Researcher: The binder, an antibody Fv, covers a largely helical surface of acyl carrier protein, where acidic and hydrophobic side chains lie close together.

The target sequence is: MSAAEIKDKVYDIIVSKMGVNKDQIKPESKFADDLGADSLDTVELIMELENEFGVQIPDEDAEKIGTVQQAIDYIVNKKVS

The starting Fv is: VH: QVQLVQSGAEVKKPGASVKVSCKASGYTFTDSKIHWVRQAPGQGLEWMGRIKAKNGSTKYAPRLQDRVTMTRDTSTSTVYMELSSLRSEDTAVYYCARGLNGPSSSMDVWGQGTTVTVSS VL: DVVMTQSPLSLPVTLGQPASISCKSSQSMKLLHVESSANWFQQRPGQSPRRLIYKNSNRASGVPDRFSGSGSGTDFTLKISRVEAEDVGVYYCMQEQPSYATFGQGTRLEIK

Predicted complex (target, then binder):
Amino acid sequence: MSAAEIKDKVYDIIVSKMGVNKDQIKPESKFADDLGADSLDTVELIMELENEFGVQIPDEDAEKIGTVQQAIDYIVNKKVS
Amino acid sequence: QVQLVQSGAEVKKPGASVKVSCKASGYTFTDSKIHWVRQAPGQGLEWMGRIKAKNGSTKYAPRLQDRVTMTRDTSTSTVYMELSSLRSEDTAVYYCARGLNGPSSSMDVWGQGTTVTVSS
Amino acid sequence: DVVMTQSPLSLPVTLGQPASISCKSSQSMKLLHVESSANWFQQRPGQSPRRLIYKNSNRASGVPDRFSGSGSGTDFTLKISRVEAEDVGVYYCMQEQPSYATFGQGTRLEIK
Repeated sequence: MSAAEIKDKVYDIIVSKMGVNKDQIKPESKFADDLGADSLDTVELIMELENEFGVQIPDEDAEKIGTVQQAIDYIVNKKVS
Repeated sequence: QVQLVQSGAEVKKPGASVKVSCKASGYTFTDSKIHWVRQAPGQGLEWMGRIKAKNGSTKYAPRLQDRVTMTRDTSTSTVYMELSSLRSEDTAVYYCARGLNGPSSSMDVWGQGTTVTVSS
Repeated sequence: DVVMTQSPLSLPVTLGQPASISCKSSQSMKLLHVESSANWFQQRPGQSPRRLIYKNSNRASGVPDRFSGSGSGTDFTLKISRVEAEDVGVYYCMQEQPSYATFGQGTRLEIK
């Protein structure tokens, strides 16, 4: 799966779980400040990313991810290794 | 201008269900989530759950998840909370409260409350 | 699960004196840089709750500046610098958690 395919699927998951429009999402978008995630949203989003991409995202790693691009980069690195 | 208007008081028997409505106005309904919070007589506030207006996604309090259902109708900007298998301890005032999307907007506007009385 | 504990539960205060209410959660988590922040609500007798403080320390619109919030992580405080008669009511803290939201038990503020 290419990085472009991962990006597109991540955007789709954010639309689905966050209730935002795809046009509102940019690589630099912050989950908290720009996309308006609440704490309930974070668990749902993390679980869907794990399920879609077949990866594990431990809490300590999820605490370091703050932007959409950082989430994409995390998934790309997990799938390449 | 922003308003949440709830349906009227209900009297129910044990074992019945109740469905309370919450109609939103004065803002874009689909930009929000609606929380439900209840308060038994003389008691504190108990969070029951919330529903996102845009896609209908729900989260429920673990104590209530087997008995509570929340739905919405975007065409009428209305949220519904249904509580089944009612017991006397479900006697309470039920509030809806708006949260805009974002961590700083939770429960900024509250409905007037709906009294539900469960008695034999 | 997560518990929000308020103290005191009853707070008699002399008019014009300061008041302080503590709230402690059993858990703190910051996933995707989303902070589990504290919110404070006032419920006057016979009324719906009203938000006072959000995101630990931000006053909601229309809330007098004698109200202030502080804290982070698991420990939060609401302060009223000088209590007025209109401040009588029950005060609740609330925190959104990854799985659900939780209110404290409430603190009843009364003029003695």

Modeller: All structures and effects here come from computation, not from experiment. Numbering runs sequentially along each chain, without an antibody scheme. Each mutant is compared with the reference, the best design so far.

Researcher: What does light-chain Pro98Ile do in CDR-L3?

Modeller: It is predicted to destabilize the complex, so proline stays. Proline rests against target Val43, but the mutant cannot be placed reliably, leaving the cause uncertain.

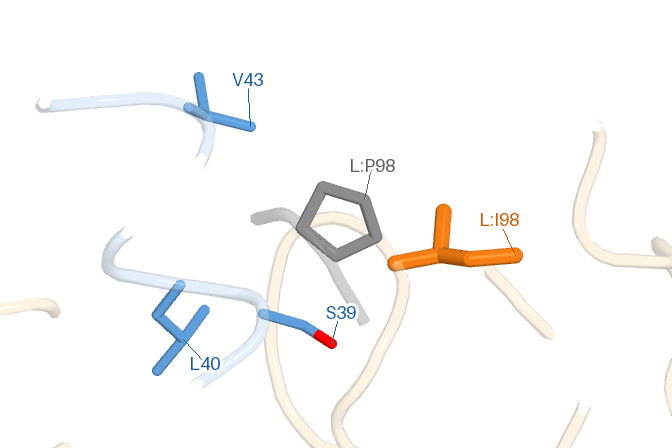
Light-chain Pro98Ile is overlaid on the earlier pose, with the old side chain gray, the new one orange, and target Ser39, Leu40 and Val43 blue. In every panel, a dashed line is a polar contact in that particular model; the text goes by what most predictions agree on, which may be fewer bonds.

Researcher: And light-chain Glu96Leu, in the same loop?

Modeller: It is predicted to stabilize the complex greatly and becomes the reference. Glutamate holds a negative charge near target Asp38, whereas leucine packs against that residue and makes a backbone hydrogen bond to target Ser39. Relief of repulsion is the likely reason, though heavy-chain salt bridges also rearrange.

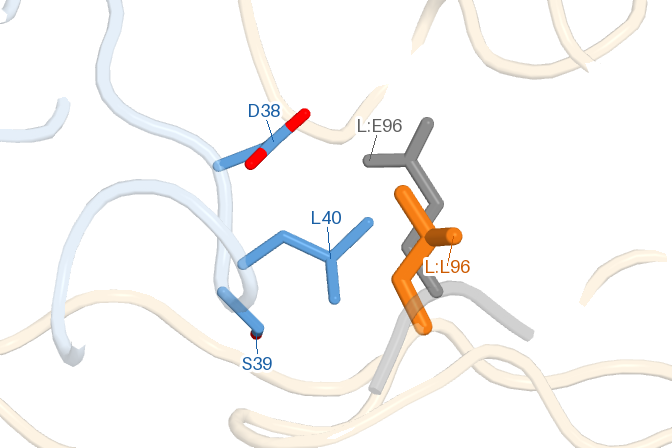
Light-chain Glu96Leu is shown with target Asp38, Ser39 and Leu40.

Researcher: What about heavy-chain Pro103Lys in CDR-H3?

Modeller: Strong destabilization is predicted, and proline is kept. Proline grazes target Ala37 and Asp38, while lysine just reaches target Asp33. Heavy-chain Gly102 loses its backbone hydrogen bond with target Gly36, and light-chain Pro98 leaves target Val43. Proline's rigidity may support the loop's shape.

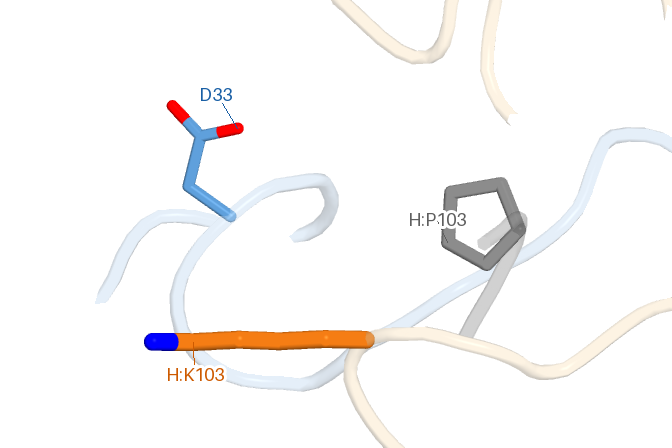
Heavy-chain Pro103Lys appears near target Asp33, with the old binder overlaid on the new pose.

Researcher: How does light-chain Tyr100Gln fare in CDR-L3?

Modeller: It is predicted to stabilize the complex and is carried forward. Both residues only brush target Leu40, and heavy-chain hydrogen bonds to target Gly19 and Gly36 disappear, so the contacts do not explain the gain.

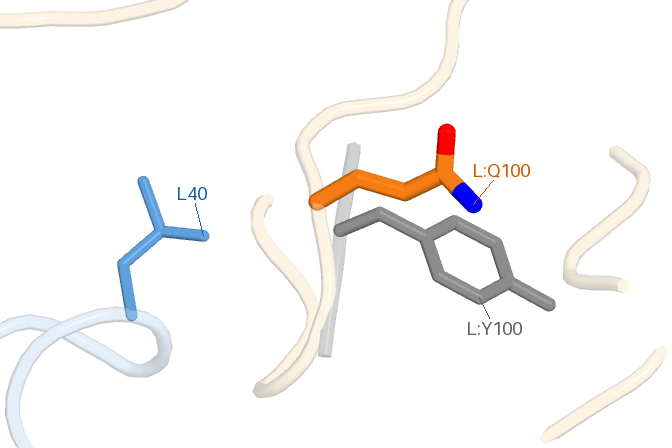
Light-chain Tyr100Gln is shown beside target Leu40.

Researcher: What happens with light-chain Val34Tyr in CDR-L1?

Modeller: This mutation is predicted to destabilize the complex greatly, so valine remains. Valine nestles among target Ala32, Ala37, Asp38 and Thr42. Tyrosine trades target Ala37 and Thr42 for Ser39, which loses its hydrogen bond with light-chain Ser36. Despite new contacts elsewhere, the large ring probably suits this niche poorly.

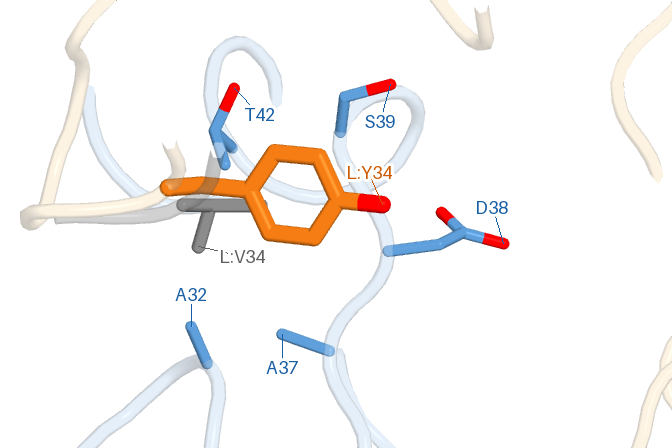
Light-chain Val34Tyr is drawn with target Ala32, Ala37, Asp38, Ser39 and Thr42.

Researcher: And light-chain Met29Phe, earlier in that loop?

Modeller: The prediction is a more stable complex, making this the reference. Methionine skims target Asp59 and Glu63, while phenylalanine has no consistent partner in this model. Light-chain Lys30 gains packing against target Glu63, although light-chain Ser36 loses a hydrogen bond to target Ser39. The benefit may be indirect.

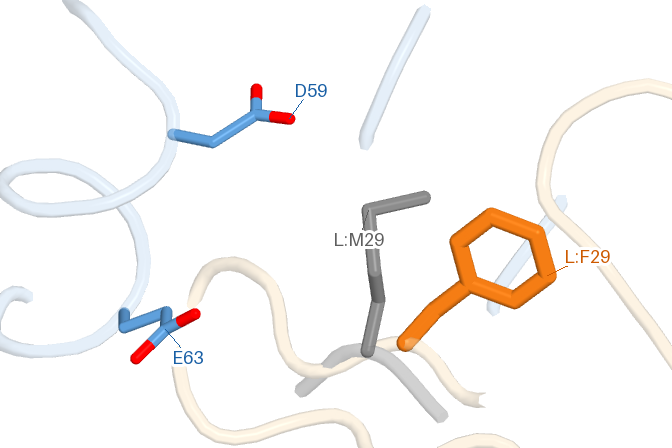
Light-chain Met29Phe is shown with target Asp59 and Glu63.

Researcher: What does light-chain His33Asn do, also in CDR-L1?

Modeller: It is predicted to destabilize the complex and is dropped. Histidine lies against target Ile65 and Gly66, with hydrogen bonds to the target backbone at Glu63 and Ile65. The smaller asparagine makes only glancing contacts, suggesting that it cannot fill the ring's place.

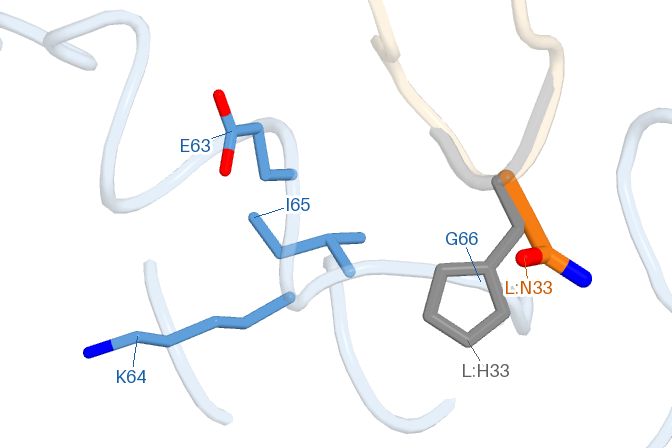
Light-chain His33Asn appears beside target Glu63, Lys64, Ile65 and Gly66.

Researcher: And next door, light-chain Leu32Tyr?

Modeller: A large loss of stability is predicted, so leucine stays. Both residues contact target Phe31, Thr42, Leu45, Ile46 and Ile65 and share a backbone hydrogen bond with target Ala62. Only the packing of heavy-chain Lys59 on target Leu40 is lost, which explains little. This mostly hydrophobic pocket may tolerate tyrosine's bulk or hydroxyl poorly.

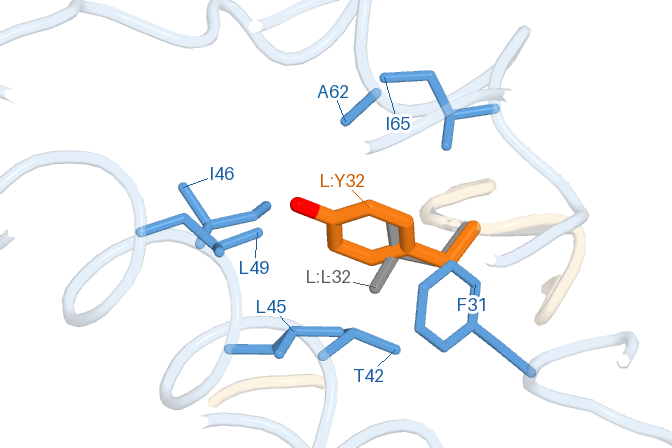
Light-chain Leu32Tyr is drawn among target Phe31, Thr42, Leu45, Ile46, Ala62 and Ile65.

Researcher: How does light-chain Val34His compare with the reference?

Modeller: It is predicted to destabilize the complex and is set aside. Histidine keeps valine's partners and adds packing and a hydrogen bond at target Phe31. However, heavy-chain Lys33 loses its salt bridge to target Asp41, and light-chain Pro98 leaves target Val43. Accommodating a polar ring may disturb the surrounding interface.

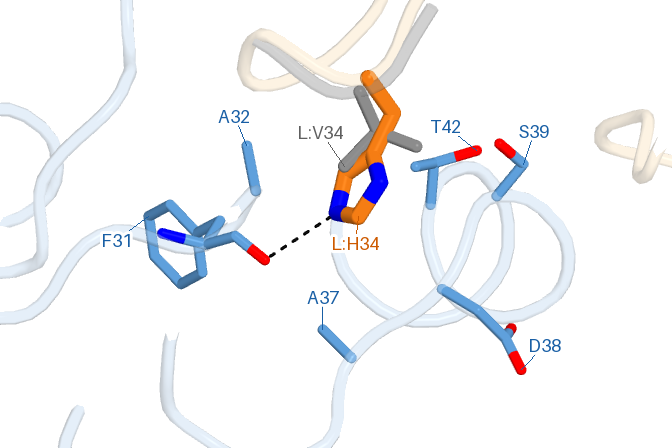
Light-chain Val34His is shown with target Phe31, Ala32, Ala37, Asp38, Ser39 and Thr42.

Researcher: And light-chain Val34Leu?

Modeller: Predicted stability is essentially unchanged, and the reference keeps valine. Leucine retains the same partners except target Ser39. Alongside the two ring substitutions, this suggests a preference for aliphatic side chains, with some latitude in size.

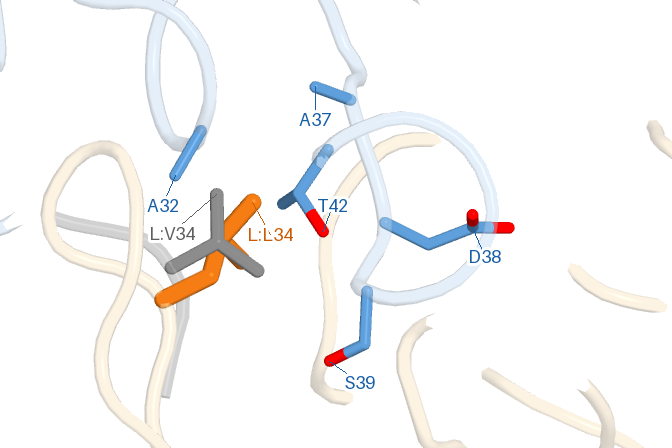
Light-chain Val34Leu appears with target Ala32, Ala37, Asp38, Ser39 and Thr42.

Researcher: What about light-chain Leu31His in CDR-L1?

Modeller: The complex is predicted to be destabilized, so leucine is retained. Leucine lies against target Thr42, Ile46 and Asp59. Histidine touches target Ile46 and Ala62 and hydrogen-bonds to Asp59, but gives up Thr42, while packing elsewhere on target Leu40 and Ser39 is lost. The polar bond apparently cannot replace leucine's fit.

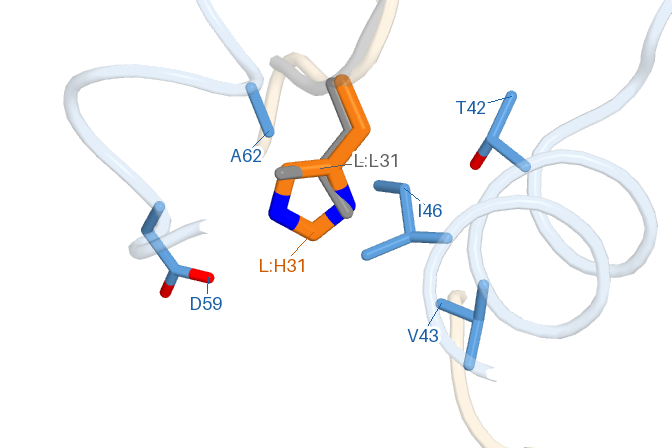
Light-chain Leu31His is drawn with target Thr42, Val43, Ile46, Asp59 and Ala62.

Researcher: What follows from heavy-chain Lys52Asn in CDR-H2?

Modeller: It is predicted to destabilize the complex and is not kept. Lysine forms a salt bridge with target Asp41 and a hydrogen bond to the backbone of target Lys17. Asparagine, shorter and neutral, merely grazes target Ser16. Heavy-chain Lys54 and Asn55 also lose hydrogen bonds to the target, so lysine probably anchors this loop.

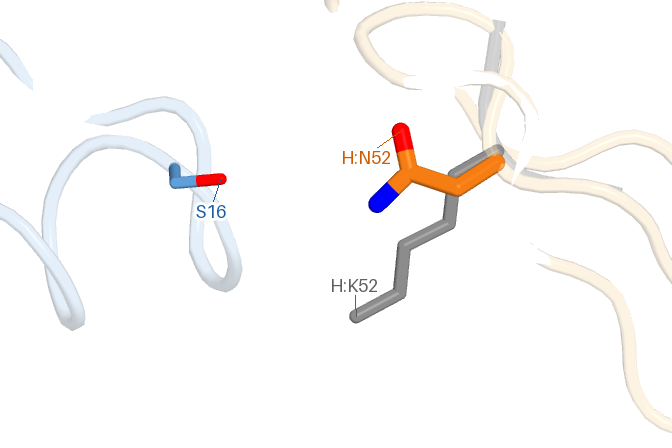
Heavy-chain Lys52Asn appears near target Ser16, with the old binder overlaid on the new pose.

Researcher: And light-chain Gln100Phe, back in CDR-L3?

Modeller: Destabilization is predicted, so glutamine stays. Contact with target Leu40 remains marginal, and heavy-chain Lys54 loses its hydrogen bond to target Asn21. Both aromatic residues trail glutamine here, for reasons the local contacts leave unclear.

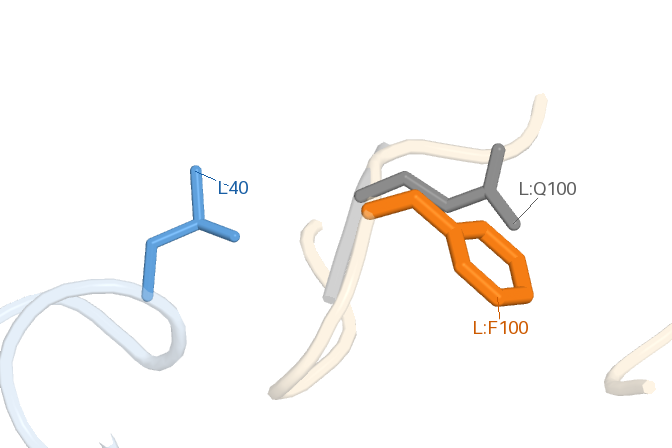
Light-chain Gln100Phe is shown beside target Leu40.

Researcher: How does heavy-chain Lys59Gln fare in CDR-H2?

Modeller: It is predicted to stabilize the complex and joins the reference. Lysine at this stage only packs against target Leu40. Glutamine keeps that contact, hydrogen-bonds to the same residue's backbone and touches target Glu44, which gains a salt bridge from heavy-chain Lys52. A well-placed amide seems more useful than an unpaired charge.

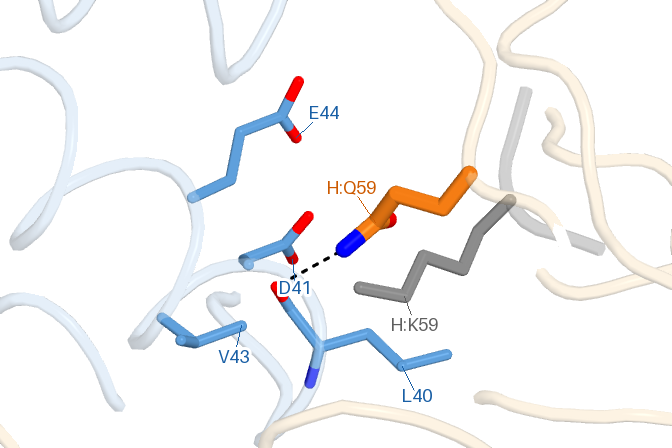
Heavy-chain Lys59Gln is drawn with target Leu40, Asp41, Val43 and Glu44.

Researcher: What does heavy-chain Lys33Arg do in CDR-H1?

Modeller: It is predicted to destabilize the complex severely, so lysine remains. Arginine preserves the salt bridges to target Asp38 and Asp41 and adds packing on target Leu40, so the contacts do not account for the loss. Its broader charged group may fit less comfortably.

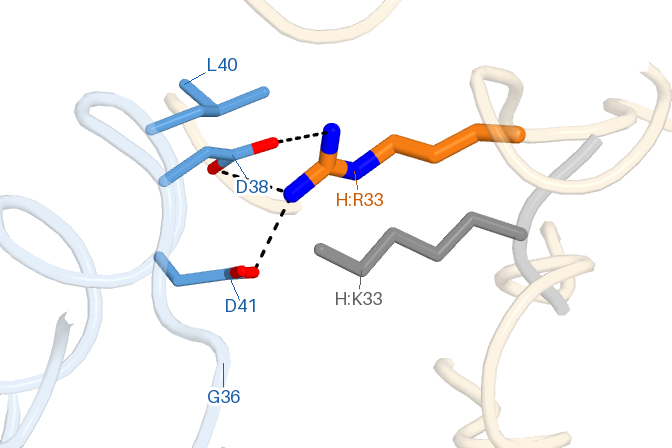
Heavy-chain Lys33Arg appears with target Gly36, Asp38, Leu40 and Asp41.

Researcher: And light-chain Phe29Ile in CDR-L1?

Modeller: The predicted effect is neutral, leaving phenylalanine in place. In the current reference it rests on target Ser39, whereas isoleucine brushes target Glu63. Light-chain Ser36 gains a hydrogen bond to target Ser39 as light-chain Pro98 leaves target Val43, changes that may cancel.

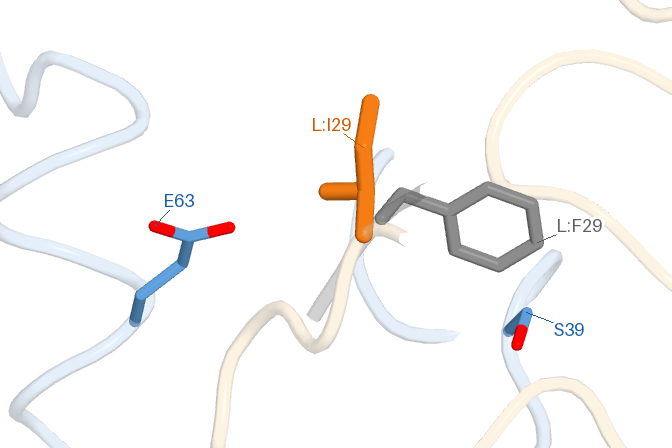
Light-chain Phe29Ile is shown with target Ser39 and Glu63.

Researcher: Which design ranks highest overall?

Modeller: The one combining light-chain Met29Phe/Glu96Leu/Tyr100Gln with heavy-chain Lys59Gln. Its interface is modelled with confidence, and its complex is predicted to be far more stable than the starting one.

Its sequence is: VH: QVQLVQSGAEVKKPGASVKVSCKASGYTFTDSKIHWVRQAPGQGLEWMGRIKAKNGSTQYAPRLQDRVTMTRDTSTSTVYMELSSLRSEDTAVYYCARGLNGPSSSMDVWGQGTTVTVSS VL: DVVMTQSPLSLPVTLGQPASISCKSSQSFKLLHVESSANWFQQRPGQSPRRLIYKNSNRASGVPDRFSGSGSGTDFTLKISRVEAEDVGVYYCMQLQPSQATFGQGTRLEIK

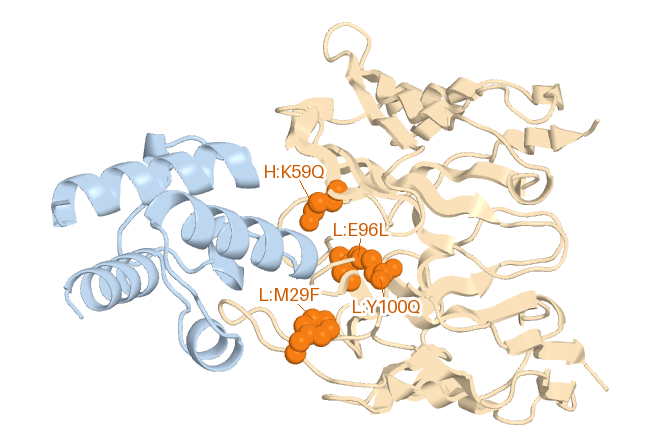
The whole final complex shows the target in pale blue and the binder in pale orange, with side chains that differ from the start as orange spheres.

Researcher: What does this target want from a binder?

Modeller: The predictions favor lysines at heavy-chain 33 and 52, facing the acidic patch of target Asp38, Asp41 and Glu44, and uncharged leucine at light-chain 96 beside it. They favor aliphatic packing from light-chain Leu31, Leu32 and Val34 around target Thr42, with light-chain His33 along the target backbone. Glutamine is preferred at heavy-chain 59 and light-chain 100, and proline at heavy-chain 103 and, less certainly, light-chain 98. Light-chain 29 accepts phenylalanine or isoleucine.

They disfavor an acid next to target Asp38, polar rings at the aliphatic positions, aromatics at light-chain 100 and arginine at heavy-chain 33. Matching the target's charge appears to help only when the side chain's shape also fits.